Engineer: How does a small protein grip a surface where exposed hydrophobic side chains lie among charges and backbone groups that need polar partners? That is the problem on this juvenile hormone acid O-methyltransferase-like protein from Schistocerca.

The target sequence is: MVFYTAFEEMAKDSRWARYMQDVEEFVSPYQHSEDQVSDFRQLLQSEGYQVLRCDVAPQVLFFPSEMQRRDFLKSVCPFLDRVPEDQKDNFLDDWLQRMEKLNGLSKDVGSSEEPKYYMHFNIMVAMARKL

The starting minibinder, 94 residues long, is: EDVEEVLRELLGDNLSKIQRDDDGLRVFARFRSEEDLREFLEELRESLDVEVTRVRYRGRTIYLVFFPSEDDDDDERVFVIIVGIQLFLYIRLR

Structure prediction before any mutation:
């Protein structure tokens, strides 16, 4: 997950580390799993479920403006309230820049008048039956 | 019942975004505390007849939420809710 990878990078940055010492509590427990599907299937089976499907699915969110995408990311960021007010924009800019370098953010300028803004991520999806 | 309408009502100010696609809902929220998350999950369980299972995995608490299928009572969808006051869900309705 790109936003979790970006947070893990920022947690090692001297500017941000003291606000992000617990970053491992805010990333997916599967972030560093060698086989996320197998691990999640196994968890479901151990809880008494028959697993019918378990996949990692790519997803895309659309935003009509860069500001709307930024505001969304601001609203889901768990560390921003810990950052001093005069550094919050710098923190958010760094997070967005790292996500962009990881190909989690994109912009489509195929139409010359109104660019479209996207966020790319993966989710784990399962279908299961209780036995 | 409309799952999106219920979620908007239960999440209130915690809701960041719901985006509907052809098959389901993408739901994004941030809770102020784990207590607020648990309260939401209890309300969700009661309002939508979902099953919520709390499990421990690698020192983390994970909530498994199962939505009943309209076509077959045996088929349910599972979503991982990450403890840490964030909710990223995809709810498949069809």
């Amino acid at each position: 997950m790109v936003f979790y990878t970006a947070f893990e990078e920022m947690a090692k940055d001297s500017r941000w580390a003291r606000y992000m010492q617990d970053v491992e509590e805010f990333v997916s427990p599967y972030q560093h799993s060698e086989d996320q599907v197998s691990d999640f299937r196994q968890l479901l089976q151990s809880e008494g479920y028959q697993v019918l499907r378990c996949d990692v699915a790519p997803q895309v969110l659309f935003f009509p403006s860069e500001m709307q995408r930024r505001d969304f990311l601001k609203s889901v960021c768990p560390f921003l309230d810990r950052v001093p007010e005069d550094q919050k924009d710098n923190f958010l800019d760094d997070w967005l820049q790292r996500m962009e370098k990881l190909n989690g953010l994109s912009k489509d300028v195929g139409s010359s008048e109104e660019p479209k803004y996207y966020m790319h991520f993966n989710i784990m999806v399962a279908m299961a039956r209780k036995l | 019942e409309d799952v999106e309408e219920v979620l908007r009502e239960l999440l209130g100010d915690n809701l960041s975004k719901i985006q509907r696609d052809d098959d389901g809902l993408r739901v994004f929220a941030r809770f102020r505390s784990e207590e607020d998350l648990r309260e939401f999950l209890e309300e969700l369980r009661e309002s939508l007849d979902v099953e919520v299972t709390r499990v421990r995995y690698r020192g983390r608490t994970i909530y498994l939420v199962f939505f009943p299928s309209e076509d077959d009572d045996d088929d349910e969808r599972v979503f991982v809710i990450i403890v840490g006051i964030q909710l990223f869900l995809y709810i498949r309705l069809r």

Analyst: The site spans helices, strands and loops, and the binder meets it mainly with strands. All structures and binding effects here are computed predictions, not laboratory measurements.

Engineer: What does the first step, R30I/E51D, do?

Analyst: Predicted affinity holds level. On binder strand 2, R30 bonds to the target's S75 backbone and pairs with its D81, whereas isoleucine only rests against target P78. On strand 3, the shorter D51 loses the salt bridge to target K130. Those charge pairs appear dispensable, and the starting design remains the parent sequence.

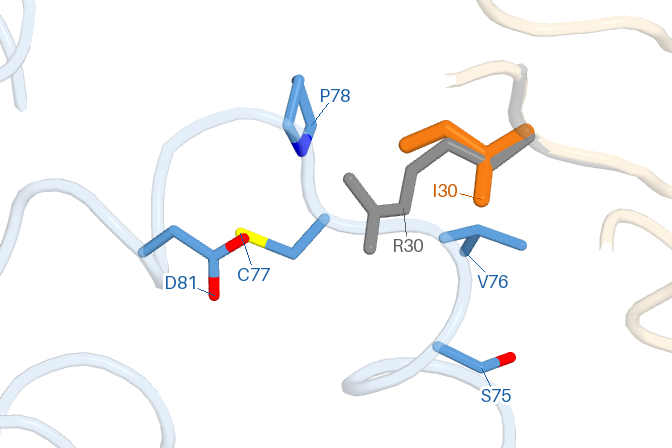
R30I near target S75, V76, P78 and D81, with the old side chain gray, the new one orange and target residues blue. Each close-up shows one of several predicted models, with close polar atoms joined by dashes; only those that persist from model to model count as bonds in the text.

Engineer: What about I62Q/F66R, both on strand 4?

Analyst: Predicted binding is about the same. Glutamine keeps the isoleucine's contact with target P29 and adds a hydrogen bond to target Y30. Arginine lies against target Y49, as phenylalanine does. Long polar side chains can apparently cover these spots, but neither is carried forward.

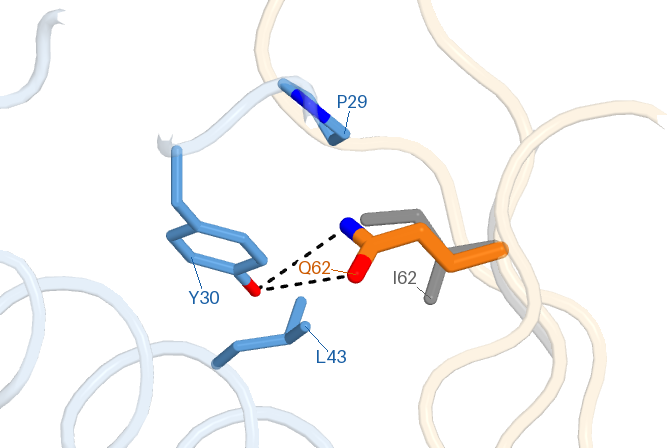
I62Q beside target P29, Y30 and L43.

Engineer: And R30I/Y90M?

Analyst: There is no real change in predicted affinity. Binder I30 trades the arginine's polar bonds for contact with target V76 and P78. On strand 6, methionine keeps the tyrosine's contact with target I123 but loses V125. The parent sequence stands.

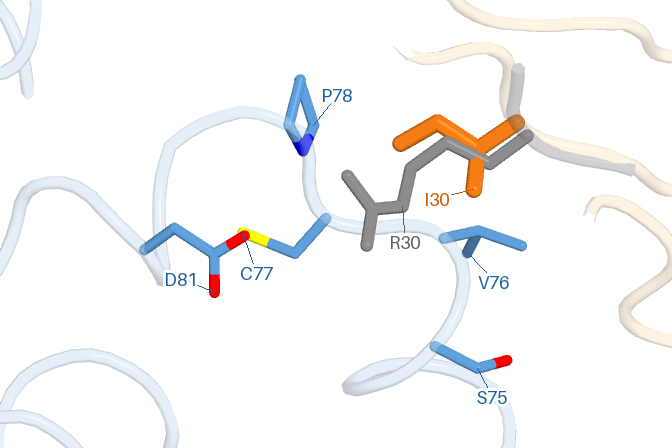
R30I with target S75, V76, P78 and D81.

Engineer: How does S16Y/V80L fare?

Analyst: It leaves predicted binding where it is, so it is set aside. On strand 1, tyrosine still meets target F72 but gives up the serine's hydrogen bond to target S75. On strand 5, where V80 has no steady partner, leucine only grazes target F40 and M124. The extra bulk seems to find little to grip.

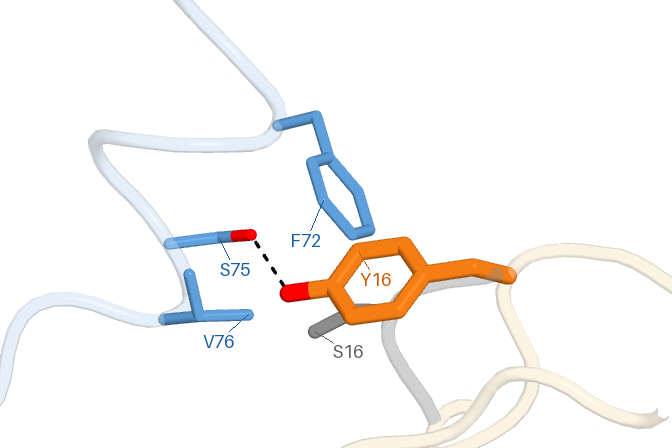
S16Y alongside target F72, S75 and V76.

Engineer: What happens with R30Y alone?

Analyst: Predicted affinity is essentially unchanged. The ring leans on target P78, and the arginine's bonds to target S75 and D81 disappear. Binder R32 picks up the salt bridge to D81, which may compensate. Position 30 looks tolerant, and the parent sequence keeps its arginine.

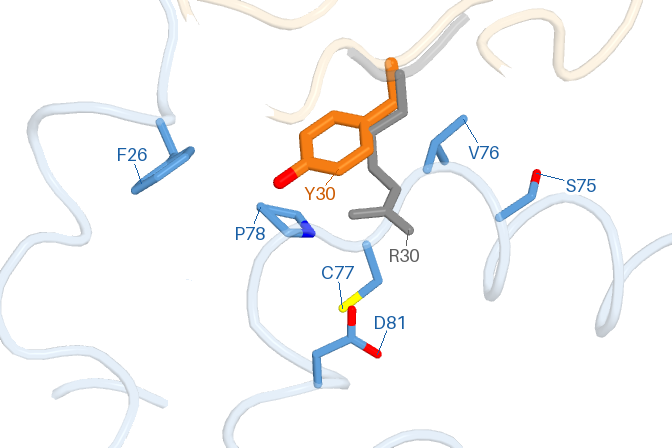
R30Y among target F26, S75, V76, P78 and D81.

Engineer: Does I85Y, in a binder loop, make a difference?

Analyst: Hardly any to predicted binding. Isoleucine touches target F26, while tyrosine finds no lasting partner, so that contact probably contributes little in this design. The substitution is not kept.

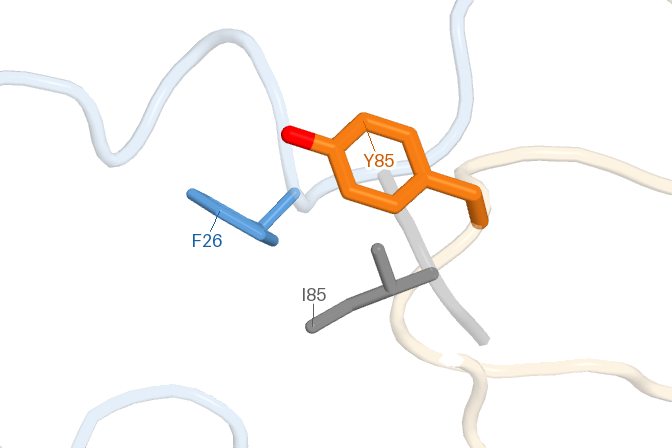
I85Y and target F26.

Engineer: What comes of L64E/F66Y, on strand 4?

Analyst: Predicted affinity falls, and the pair is rejected. Binder L64 sits against target F40, whereas glutamate loses that contact and brings a negative charge near target E47. The tyrosine at 66 keeps the contact with target Y49. Lost hydrophobic packing and repulsion at 64 are the likelier cause, though the substitutions are not separated.

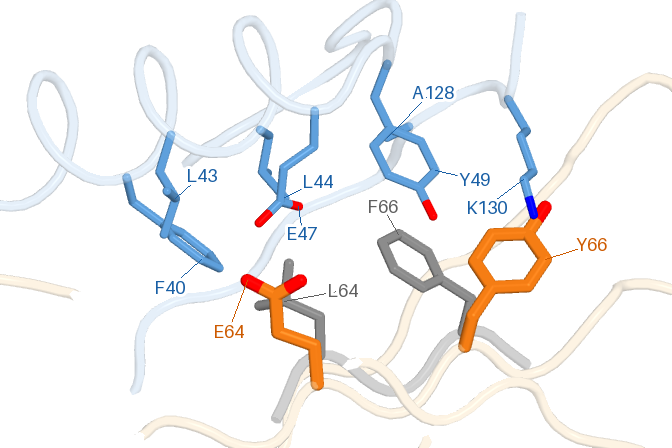
L64E/F66Y facing target F40, L43, L44, E47 and Y49.

Engineer: And R26I, on strand 2?

Analyst: Predicted binding is stronger. The arginine touches and hydrogen-bonds to target Q59. Isoleucine still touches Q59 and also reaches target L61 and F121, while binder K17 and Q19 gain hydrogen bonds to the target backbone around V60 and F62. A branched hydrocarbon plausibly suits this nonpolar patch and lets the neighbouring strand settle, despite a few contacts lost elsewhere. This becomes the parent sequence.

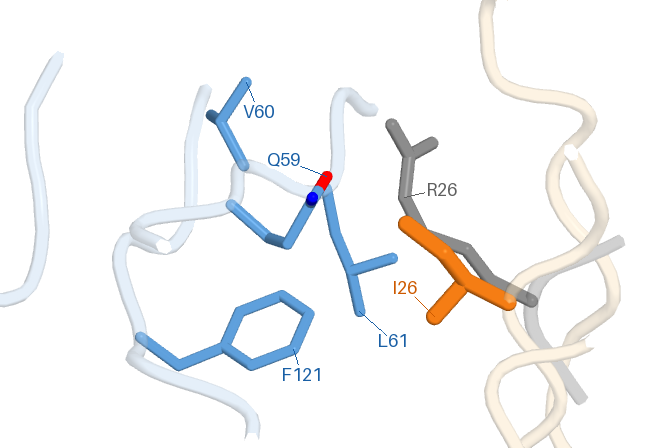
R26I with target Q59, V60, L61 and F121.

Engineer: Where does F28Y/R60A lead?

Analyst: To weaker predicted binding. On strand 2, tyrosine keeps the phenylalanine's contacts with target L61, F72 and F121, but carries a hydroxyl into nonpolar surroundings. On strand 4, R60 donates hydrogen bonds to the backbone of target E24, E25 and V27. Alanine cannot, and retains only the contact with target P29. Either substitution could be responsible, and both are dropped.

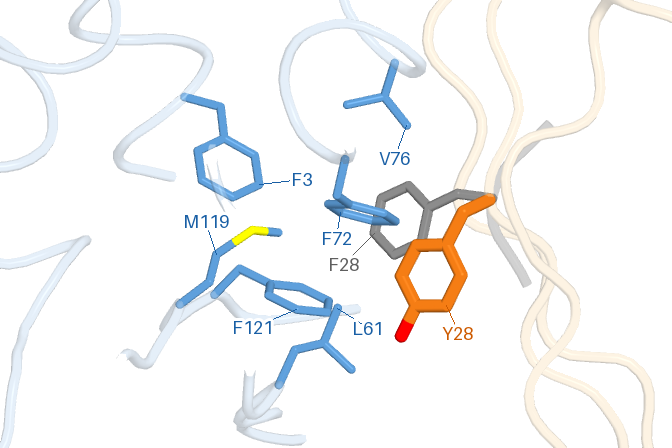
F28Y amid target L61, F72, M119 and F121.

Engineer: What about K17T/F88I?

Analyst: Predicted affinity barely moves. On strand 1, threonine keeps the lysine's contacts with target L61 and F72 but loses F63 and the bond to the F62 backbone. On strand 6, F88 has no steady partner in this parent sequence, and isoleucine merely brushes the target's N-terminal residues and I123. Neither is adopted.

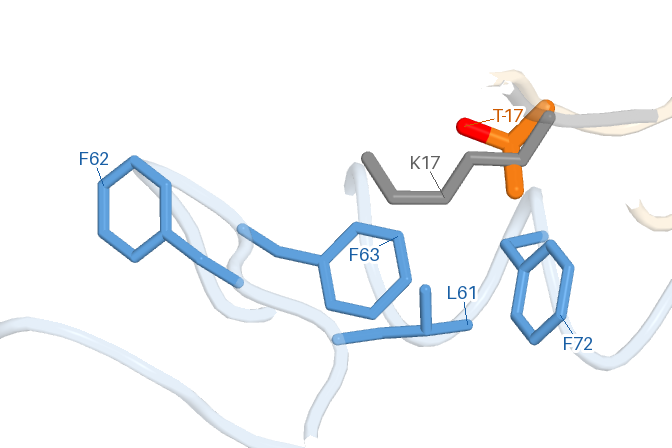
K17T beside target L61, F62, F63 and F72.

Engineer: And K17R/E76R?

Analyst: Predicted binding stays comparable. Arginine at 17 reproduces the lysine's contacts, as a similarly long, positive side chain might. On strand 5, R76 loses the glutamate's contact with target M127 and sits near the like charge of target R129. The contacts don't explain why that goes unpenalized. The parent sequence is unchanged.

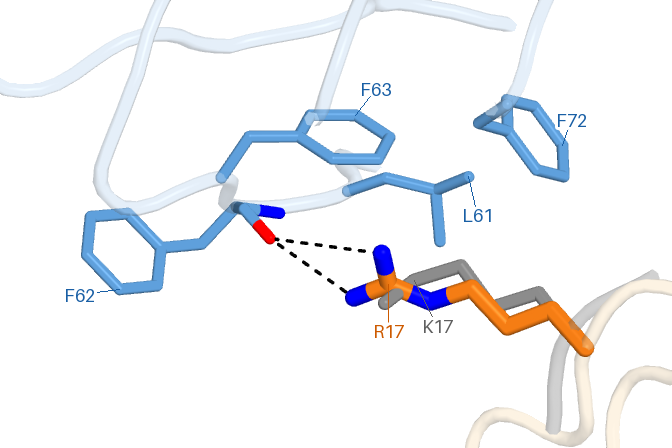
K17R beside target L61, F62, F63 and F72.

Engineer: What does D75V/G84K do?

Analyst: Predicted affinity rises, and both enter the parent sequence. On strand 5, aspartate lies against target R129, whereas valine meets the nonpolar target L52 and M127, and binder D74 takes over at R129. In a loop, lysine replaces a glycine with no steady contact, forming a salt bridge with target E25 and lying along target F26. Each matches its surroundings chemically, so the gain could come from either or both.

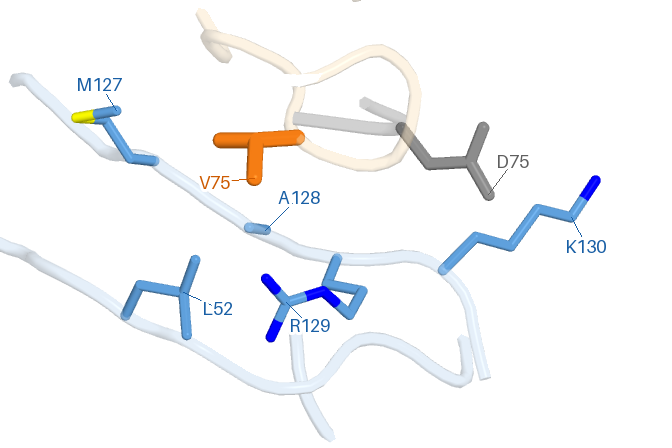
D75V near target L52, M127 and R129.

Engineer: How about L87V, in the loop before strand 6?

Analyst: Predicted binding is much as before. Neither side chain holds a steady contact with the target, which probably explains the indifference. Leucine stays.

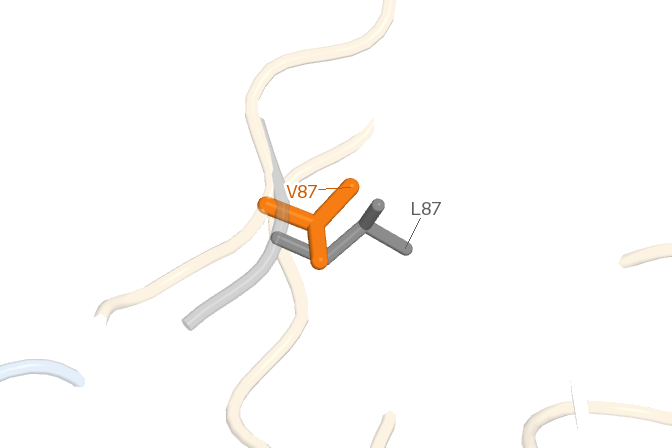
L87V, with no target residue close enough to be drawn.

Engineer: What is the result of S69F/V80P?

Analyst: Stronger predicted binding, making this the parent sequence. Neither old residue has a stable target contact. Now loop residue F69 covers target M127, and P80 on strand 5 nestles against target F40 and M124. Binder L64 also gains target L44. More buried nonpolar surface is a reasonable explanation, and proline may restrain the backbone, but neither substitution can be credited alone.

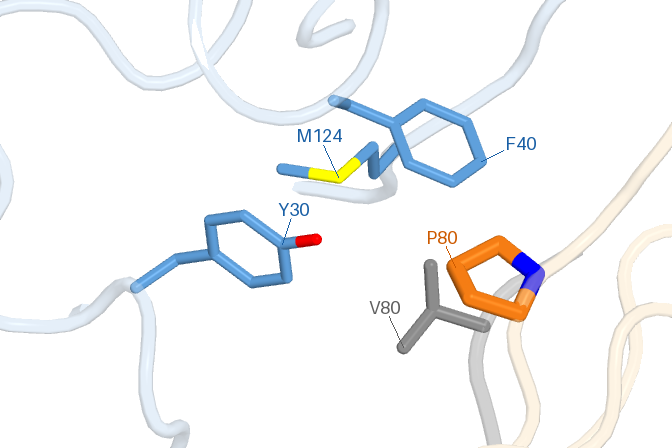
V80P with target Y30, F40 and M124.

Engineer: And R60K/F79V?

Analyst: Predicted affinity drops, so neither is kept. Lysine at 60 preserves the charge and the bonds to the backbone of target E24 and V27, but loses the arginine's backbone bond and packing at target E25. Arginine's broad guanidinium group can reach several carbonyls more readily than a single amine. On strand 5, valine also gives up the phenylalanine's contact with target V125, so this step alone cannot assign the loss.

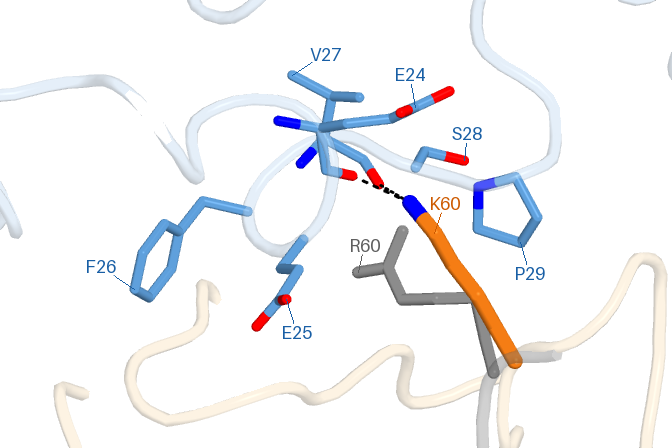
R60K along target residues E24 to P29.

Engineer: How does F28Y/Y57Q turn out?

Analyst: Predicted binding is far weaker, and the pair is discarded. In the parent sequence, F28 sits among target L61, F72, M119 and F121, while Y57 on strand 3 rests on target P29 and Y30. The variant has no reliable predicted binding arrangement, so its contacts are unknown. Adding a hydroxyl at one hydrophobic contact while removing a ring from another may be too disruptive.

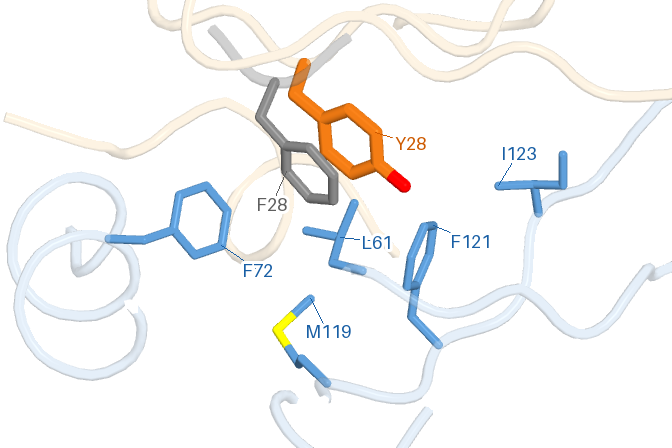
F28Y, with the variant laid onto the parent sequence's pose, near target L61, F72, M119 and F121.

Engineer: What about D21Q/R77N?

Analyst: Predicted affinity is nearly the same. Old and new side chains alike only skim the target: position 21, on strand 1, at target Q59, and position 77, on strand 5, at target A126 and M127. Their charges seem to matter little, and the parent sequence stands.

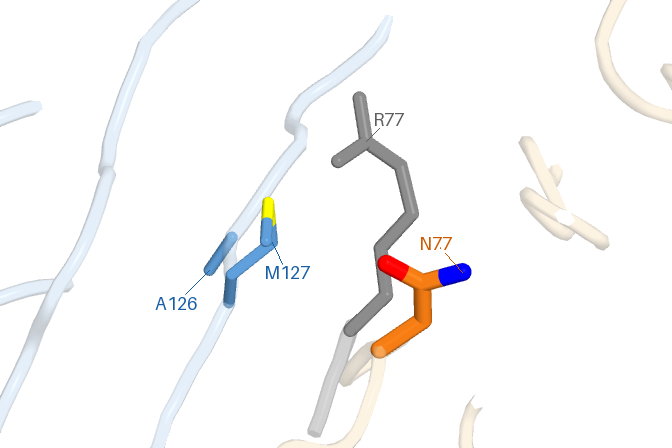
R77N next to target A126 and M127.

Engineer: And F79V by itself?

Analyst: Predicted binding shows no clear change, although the contact with target V125 again disappears. Phenylalanine is retained. This suggests that the loss with R60K/F79V comes mainly from replacing the binder's arginine, unless the substitutions hurt only in combination.

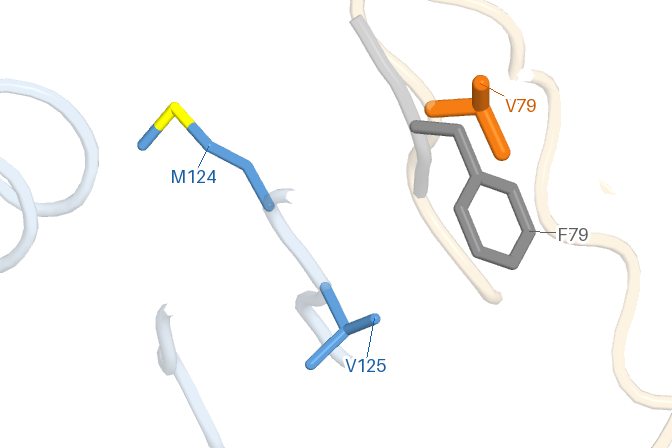
F79V next to target M124 and V125.

Engineer: What does F28W/Y90R do?

Analyst: Predicted affinity falls. Tryptophan keeps the phenylalanine's partners and adds target F3. Arginine at 90 trades the tyrosine's packing on target I123 for a hydrogen bond to target Q59, and binder L64 loses target L44. The larger ring may crowd its pocket, or the charge may suit this nonpolar area poorly. The contacts don't settle which, and neither is kept.

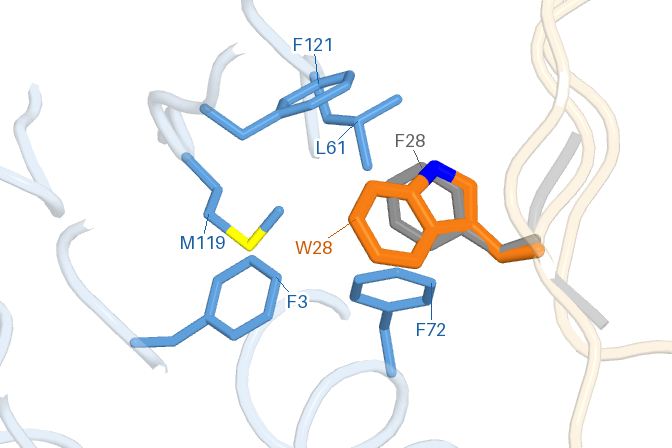
F28W among target F3, L61, F72, M119 and F121.

Engineer: Which design is best overall?

Analyst: The one carrying R26I/S69F/D75V/V80P/G84K, whose predicted binding is far stronger than the starting design's, with a confidently modelled interface.

Its sequence is: EDVEEVLRELLGDNLSKIQRDDDGLIVFARFRSEEDLREFLEELRESLDVEVTRVRYRGRTIYLVFFPFEDDDDVERVFPIIVKIQLFLYIRLR

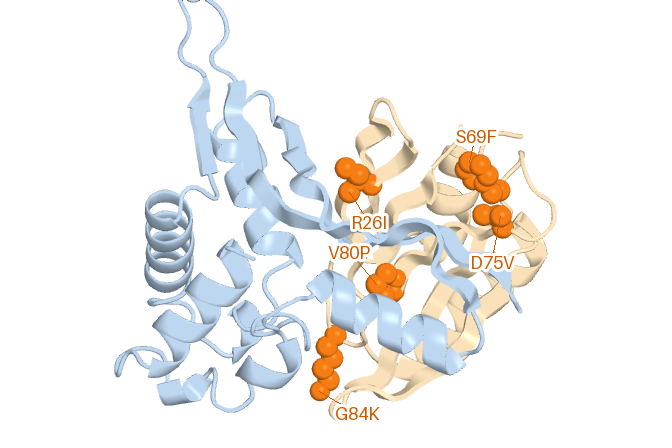
The whole final complex, with the target pale blue, the binder pale orange and side chains that differ from the start as orange spheres.

Engineer: So what does this target want from a binder?

Analyst: The predictions favor nonpolar side chains over its hydrophobic patches. Binder I26 and F28 cover the area around target L61 and F121, L64 and P80 meet target F40, F69 and V75 cover target M127, and Y57 rests on target P29 and Y30. Of these, only I26 shows its benefit in isolation.

Among polar contacts, they favor arginine at binder 60, bonding to the backbone of target E24, E25 and V27, with K84 nearby pairing with E25. In the modelled complex, binder E76 and V78 also bond backbone to backbone with target A128 and A126. Binder positions 17, 21, 30, 77, 79 and 87 tolerate the replacements tried.

The predictions argue against shortening binder R60, even to lysine. Less certainly, since the evidence comes from paired substitutions, they disfavor an acid at binder 64, a polar or larger ring at 28, glutamine at 57 and arginine at 90.